Side-chain swaps in a nanobody designed against a DUF3024 protein

The target is a DUF3024 domain-containing protein from Actinomadura.

Target sequence: MGQTSLIRYRVRRAVQHRYLEWRALRNRDIVMAHLDALVPPLERRGWRCVKTYEPDVVPVRVPLLRIYGADIAMTLCVLAVPYGLWSYYEAARGRDAWFCPCGDAEWAAETVDEFLRERSSTR

Starting nanobody, numbered sequentially rather than by an antibody scheme: EVKLVESGGGLVQPGGSLRLSCAASGFTSSIEYMGWYRQTPGKQRDLVADIKRSGRARYGDSVKGRFTISRDNTKNTVYLQMNSLKPEDTAVYYCAAWVRGLINGAYWGQGTQVTVSS

All structures and binding effects here come from computation, not from measurement.

Variant 1. Swapping the binder's R to L at position 100 and G to E at position 105 greatly reduces predicted target engagement relative to the starting design, which remains the baseline. Both positions lie in CDR3, the third binding loop. Binder R100 rests against target W98 and F99 and hydrogen bonds to the F99 backbone, while G105 only grazes the target. The variant cannot be placed reliably, so its contacts are unknown, and neither swap can be singled out.

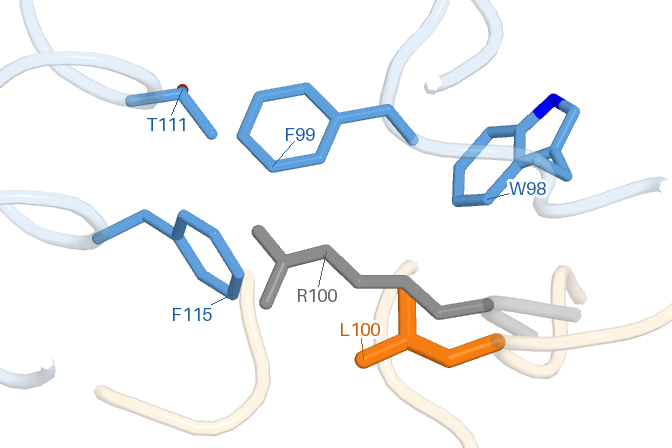
R to L at binder position 100, with the old side chain gray, the new one orange, and target W98, F99, T111 and F115 blue. Throughout, dashed lines are the polar contacts of just the one model drawn; the text follows the consensus of the predictions, so the two can differ.

Variant 2. This variant carries R to Y at position 58, L to Y at position 102 and G to S at position 105, and its predicted binding is stronger than the baseline's. In CDR2, Y58 keeps the contact with target W107 and adds a hydrogen bond to target D104. Binder Y102 gives up a backbone bond to target W98, but hydrogen bonds to R13 and H17 and lies against H17 and R95. Binder S105 reaches target V81 and P82. Any of these additions may contribute, and all three swaps enter the baseline.

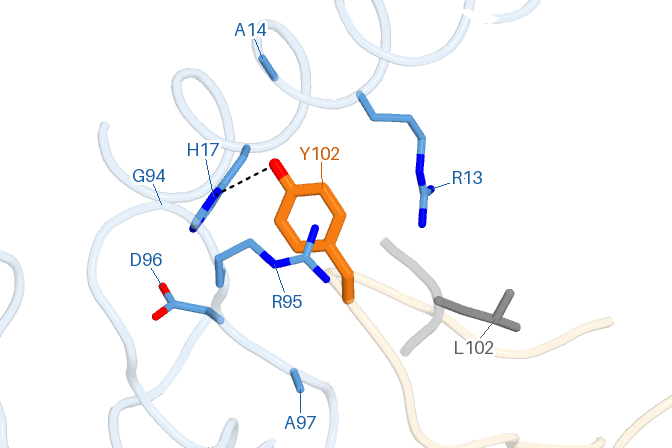
L to Y at binder position 102 near target R13, H17 and R95, with the old binder laid onto the new pose.

Variant 3. Modeling suggests that the binder loses affinity with Y to R at position 33, R to L at position 56 and G to E at position 101. In CDR1, R33 still meets target W98 and W107 but lacks the tyrosine's contacts with C100, P101 and T111. Binder L56 cannot keep the salt bridge to target E110, and E101 loses glycine's backbone pairing with target W98. Each swap removes something, so the cost may be shared.

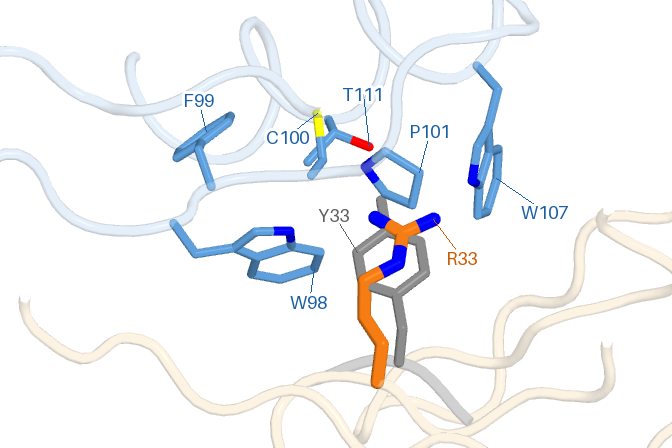
Y to R at binder position 33, among target W98, C100, P101, W107 and T111.

Variant 4. With W to I at position 98, predicted affinity goes down sharply. The binder's W98, in CDR3, sits against target V81 and the target's own W98. No dependable complex emerges with isoleucine, plausibly because it cannot cover the surface that the broad indole ring does.

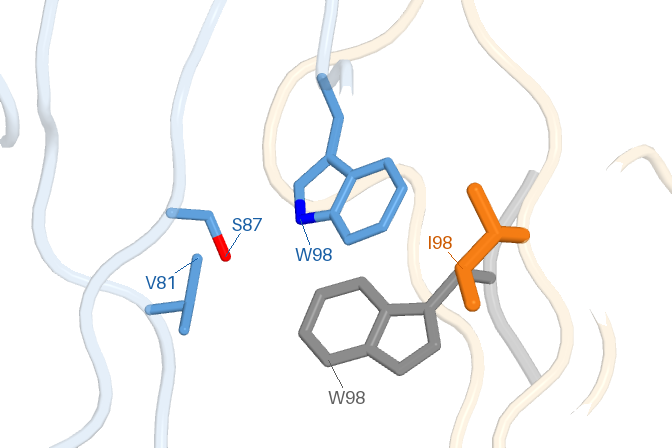
W to I at binder position 98, beside target V81, S87 and W98.

Variant 5. The computed effect of A to M at position 57 and R to F at position 100 is a large drop in engagement. Binder residue 57 only brushes target W107 in either form. F100 still lies against target W98 and F99, but its ring cannot hydrogen bond to the F99 backbone, and nearby binder Y102 loses contacts with target R13, H17 and R95. Packing alone may be insufficient at position 100, although that swap is not isolated.

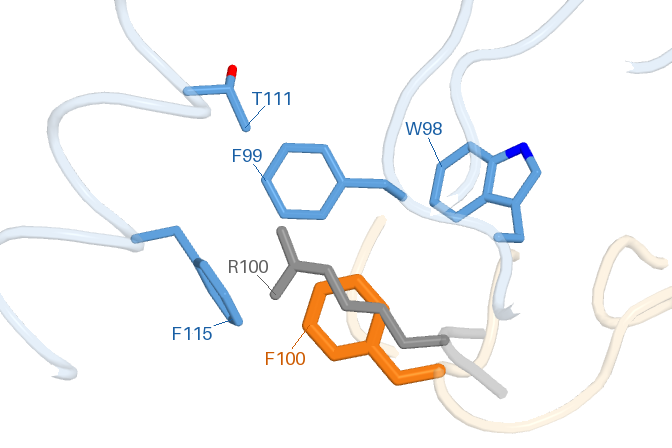
R to F at binder position 100, with target W98, F99, T111 and F115.

Variant 6. Here the swap is W to L at position 98, and modeled binding is far weaker than the baseline's. As with isoleucine, no trustworthy placement is found. Both replacements are hydrophobic, so the contact with target V81 and W98 probably depends on tryptophan's size and flat shape as well.

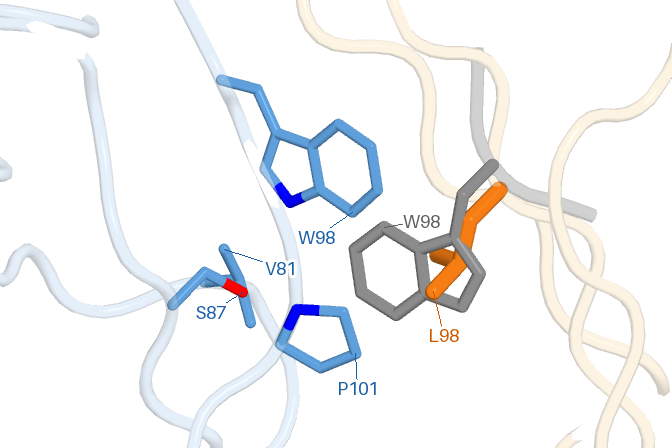
W to L at binder position 98, near target V81, S87, W98 and P101.

Variant 7. Modeling indicates that reverting Y to R at position 58 and Y to L at position 102 costs affinity. Binder R58 touches target D104 and W107 without the hydrogen bond to D104. L102 returns to backbone pairing with target W98, leaving R13, H17 and R95, while binder I103 and N104 lose their respective backbone bonds to target D96 and Y89. Since S105 is still present, it alone does not reproduce the baseline's performance.

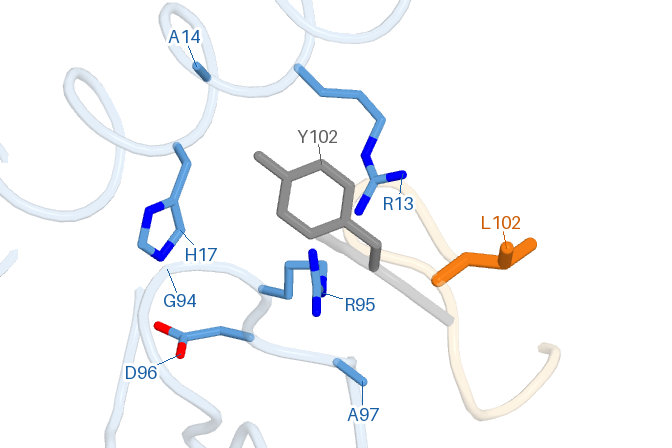
Y to L at binder position 102, alongside target R13, H17 and R95.

Variant 8. With R to M at position 56, expected affinity falls steeply. Methionine lies against target W107 and E110 but has no charge for a salt bridge to E110. Farther away, binder R100 and Y102 also lose hydrogen bonds. A reasonable inference is that this acidic spot needs a polar partner.

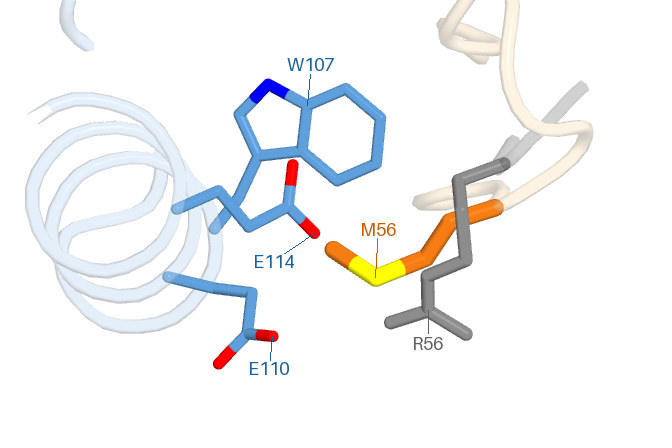
R to M at binder position 56, beside target W107, E110 and E114.

Variant 9. Swapping R to W at position 100 and I to G at position 103 leaves predicted engagement far below the baseline. Binder I103 normally nestles against R13, Q16, H17 and L20 on a target helix. Glycine has no side chain to do this, and tryptophan may not reproduce R100's bond to target F99. The variant's placement is too uncertain to confirm either explanation.

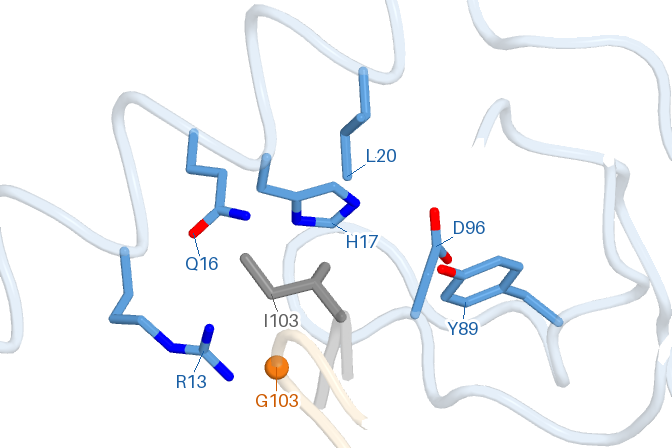
I to G at binder position 103 near target R13, Q16, H17 and L20, with the variant laid onto the earlier design's pose.

Variant 10. The variant with Y to I at position 33 is predicted to bind more strongly than the baseline. Isoleucine retains the packing against target W98, C100, P101 and W107, and the hydrogen bond to T111 proves dispensable. In the binder framework, Q44 and R45 pick up contacts with target Y83. A compact, branched side chain may seat better on the largely nonpolar patch around position 33. I33 joins the baseline.

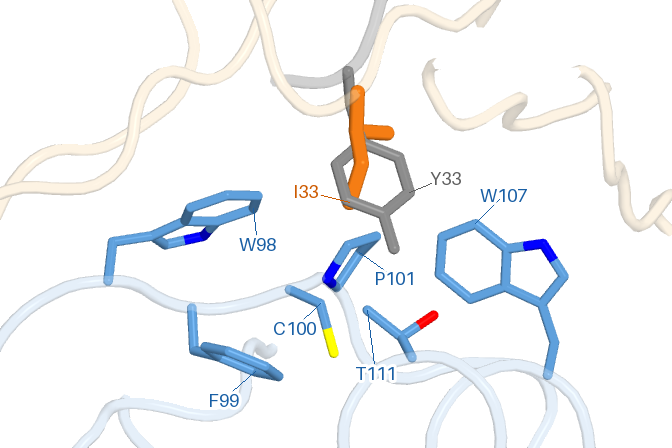
Y to I at binder position 33, among target W98, C100, P101, W107 and T111.

Variant 11. Modeling suggests that with I to L at position 33 and A to L at position 57, the binder loses much of its affinity. L33 keeps only target W107, and L57 makes no lasting contact. The whole binder shifts, bringing its D50 near target D104, where like charges could repel. Either swap might cause the shift.

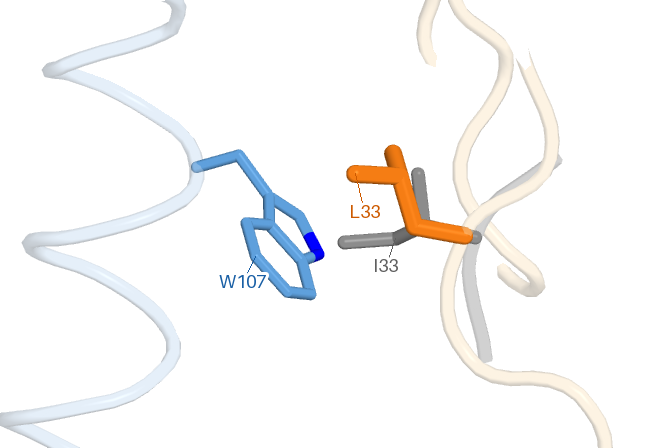
I to L at binder position 33 beside target W107, with the old binder laid onto the new pose.

Variant 12. With Y to H at position 102, I to P at position 103 and N to D at position 104, computed affinity goes down. H102 pairs with the backbone of target W98, abandoning R13, H17 and R95. Proline, which has no backbone NH, loses isoleucine's bond to target D96 and most of its helix contact. The binder's new D104 forms a salt bridge with target R13, apparently too little to compensate.

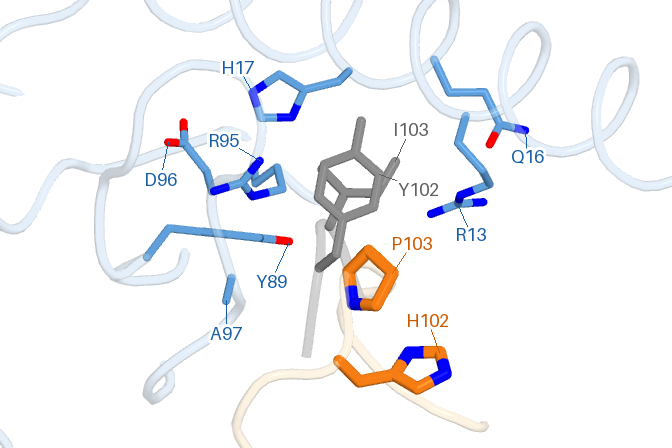
I to P at binder position 103 and Y to H at position 102, with target R13, Q16, H17, R95 and D96.

Variant 13. The predicted effect of A to M at position 57 and G to V at position 101 is reduced engagement. M57 hardly meets target W107, and V101 preserves the backbone pairing with target W98, so the local contacts do not explain the result. Elsewhere, binder I33 loses target C100, and Q44 and R45 lose contacts with target Y83.

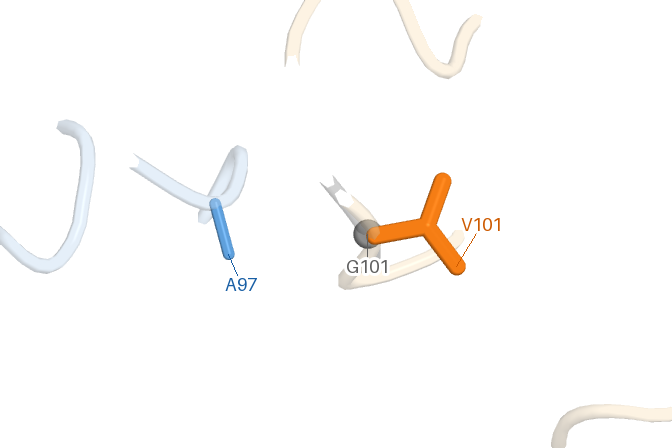
G to V at binder position 101, next to target A97.

Variant 14. For R to S at position 56 together with Y to R at position 58, modeled binding is stronger than the baseline's. Serine gives up the salt bridge but hydrogen bonds to target W107 and E110. R58 lies against target P101, D104 and W107 and keeps the bond to the C102 backbone. Set beside methionine in variant 8, this suggests that position 56 needs polarity more than charge, though neither swap is tested alone on this baseline. Both are carried forward.

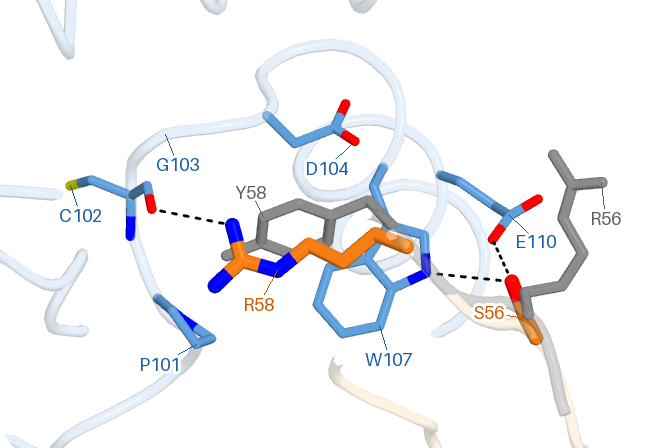
R to S at binder position 56 and Y to R at position 58, with target P101, C102, D104, W107 and E110.

Variant 15. Modeling points to lower affinity upon swapping R to I at position 58, V to W at position 99 and I to Y at position 103. I58 loses target P101 and the bond to C102, while binder residue 99 stays at the margin. Y103 retains only target H17 and drops the backbone bond to D96, perhaps because its ring fits the helix surface poorly.

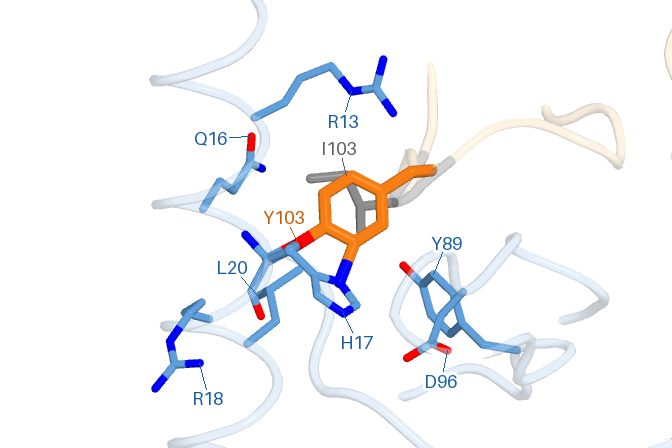
I to Y at binder position 103, near target R13, Q16, H17, L20 and D96.

Variant 16. With A to T at position 57 and Y to G at position 102, predicted affinity declines. T57 adds a backbone hydrogen bond to target W107, but G102 leaves target R13, H17 and R95 to pair with the W98 backbone. Leucine and histidine do the same, which suggests that tyrosine holds this loop in a more favorable arrangement.

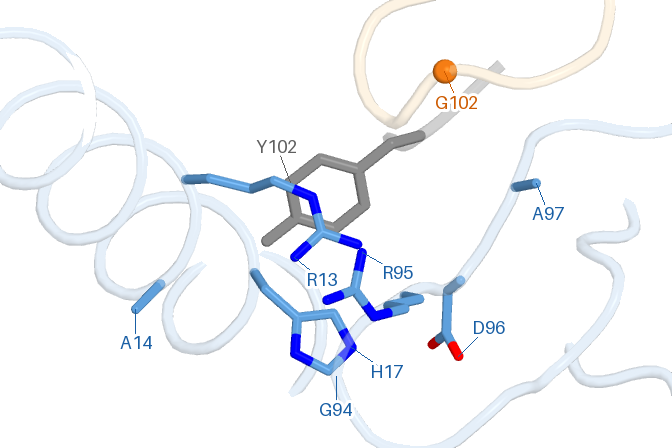
Y to G at binder position 102, alongside target R13, H17 and R95.

Variant 17. Swapping W to I at position 98, R to I at position 100 and G to F at position 101 sharply reduces computed engagement. Binder I98 meets target F99 and P101 instead of V81 and W98. I100 loses the hydrogen bond to target F99, and F101 loses the backbone pairing with target W98. Nonpolar bulk appears to be a poor substitute for these specific contacts along the strand.

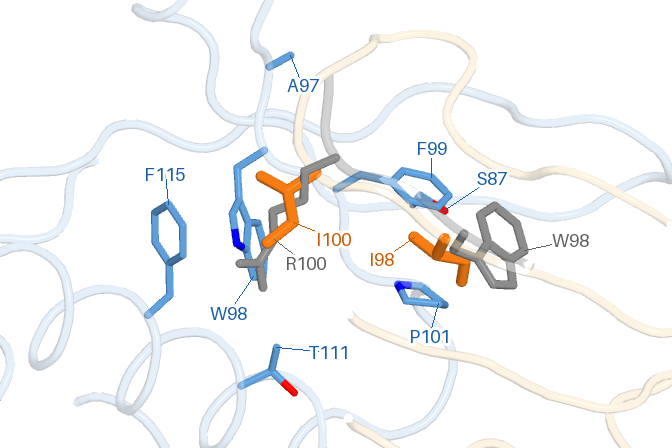
W to I at binder position 98 and R to I at position 100, with target W98, F99 and P101.

Variant 18. The variant with I to L at position 33, K to N at position 52 and W to Y at position 98 is expected to bind far more weakly than the baseline. L33 keeps the same partners this time. The short, neutral N52 in CDR2 loses lysine's salt bridges to target E110 and E114 and its hydrogen bond to T111, while binder Y98 no longer reaches target V81. These losses are the likelier causes, but their shares cannot be separated.

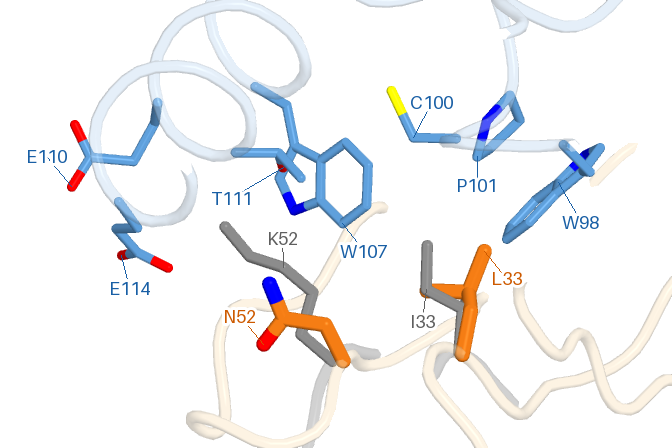
I to L at binder position 33 and K to N at position 52, with target W98, P101, W107, E110, T111 and E114.

The best design overall is variant 14, which has a confidently modeled interface and is predicted to bind far better than the start. It differs by Y to I at position 33, R to S at position 56, L to Y at position 102 and G to S at position 105.

Final sequence: EVKLVESGGGLVQPGGSLRLSCAASGFTSSIEIMGWYRQTPGKQRDLVADIKRSGSARYGDSVKGRFTISRDNTKNTVYLQMNSLKPEDTAVYYCAAWVRGYINSAYWGQGTQVTVSS

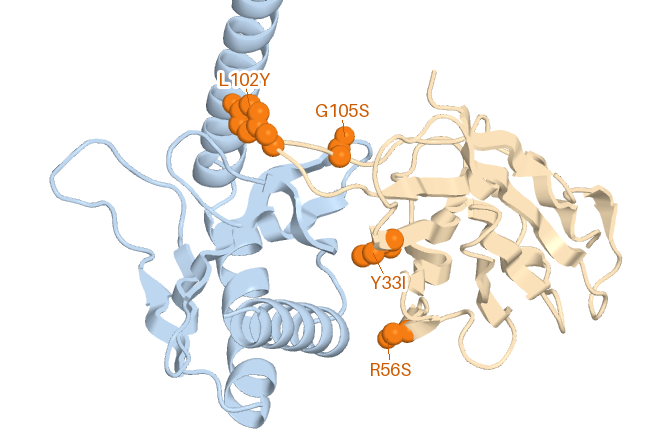
The whole final complex, with the target pale blue, the binder pale orange and the side chains that differ from the start as orange spheres.

The predictions favor a binder that covers the target's W98 and W107 and satisfies the polar groups around them. Single swaps give the clearest guidance: tryptophan at binder position 98 rather than isoleucine or leucine, compact isoleucine at 33 rather than tyrosine, and a polar partner for target E110 at 56 rather than methionine. Serine fills that last role in the best design, alongside arginine at 58.

Combined swaps support further preferences less directly. The predictions favor lysine at binder position 52 for target E110 and E114, and arginine at 100 with glycine at 101 for hydrogen bonds to the target strand at W98 and F99. They also favor tyrosine at 102 and isoleucine at 103 against the target helix bearing R13 and H17. Binder framework residues Y37, Q44, R45 and W108 cover target Y83 to L85, though no swap tests them. The changes to avoid are shrinking binder residues 98, 102 or 103, enlarging G101, and putting nonpolar side chains in place of the hydrogen bond donors at 56 and 100.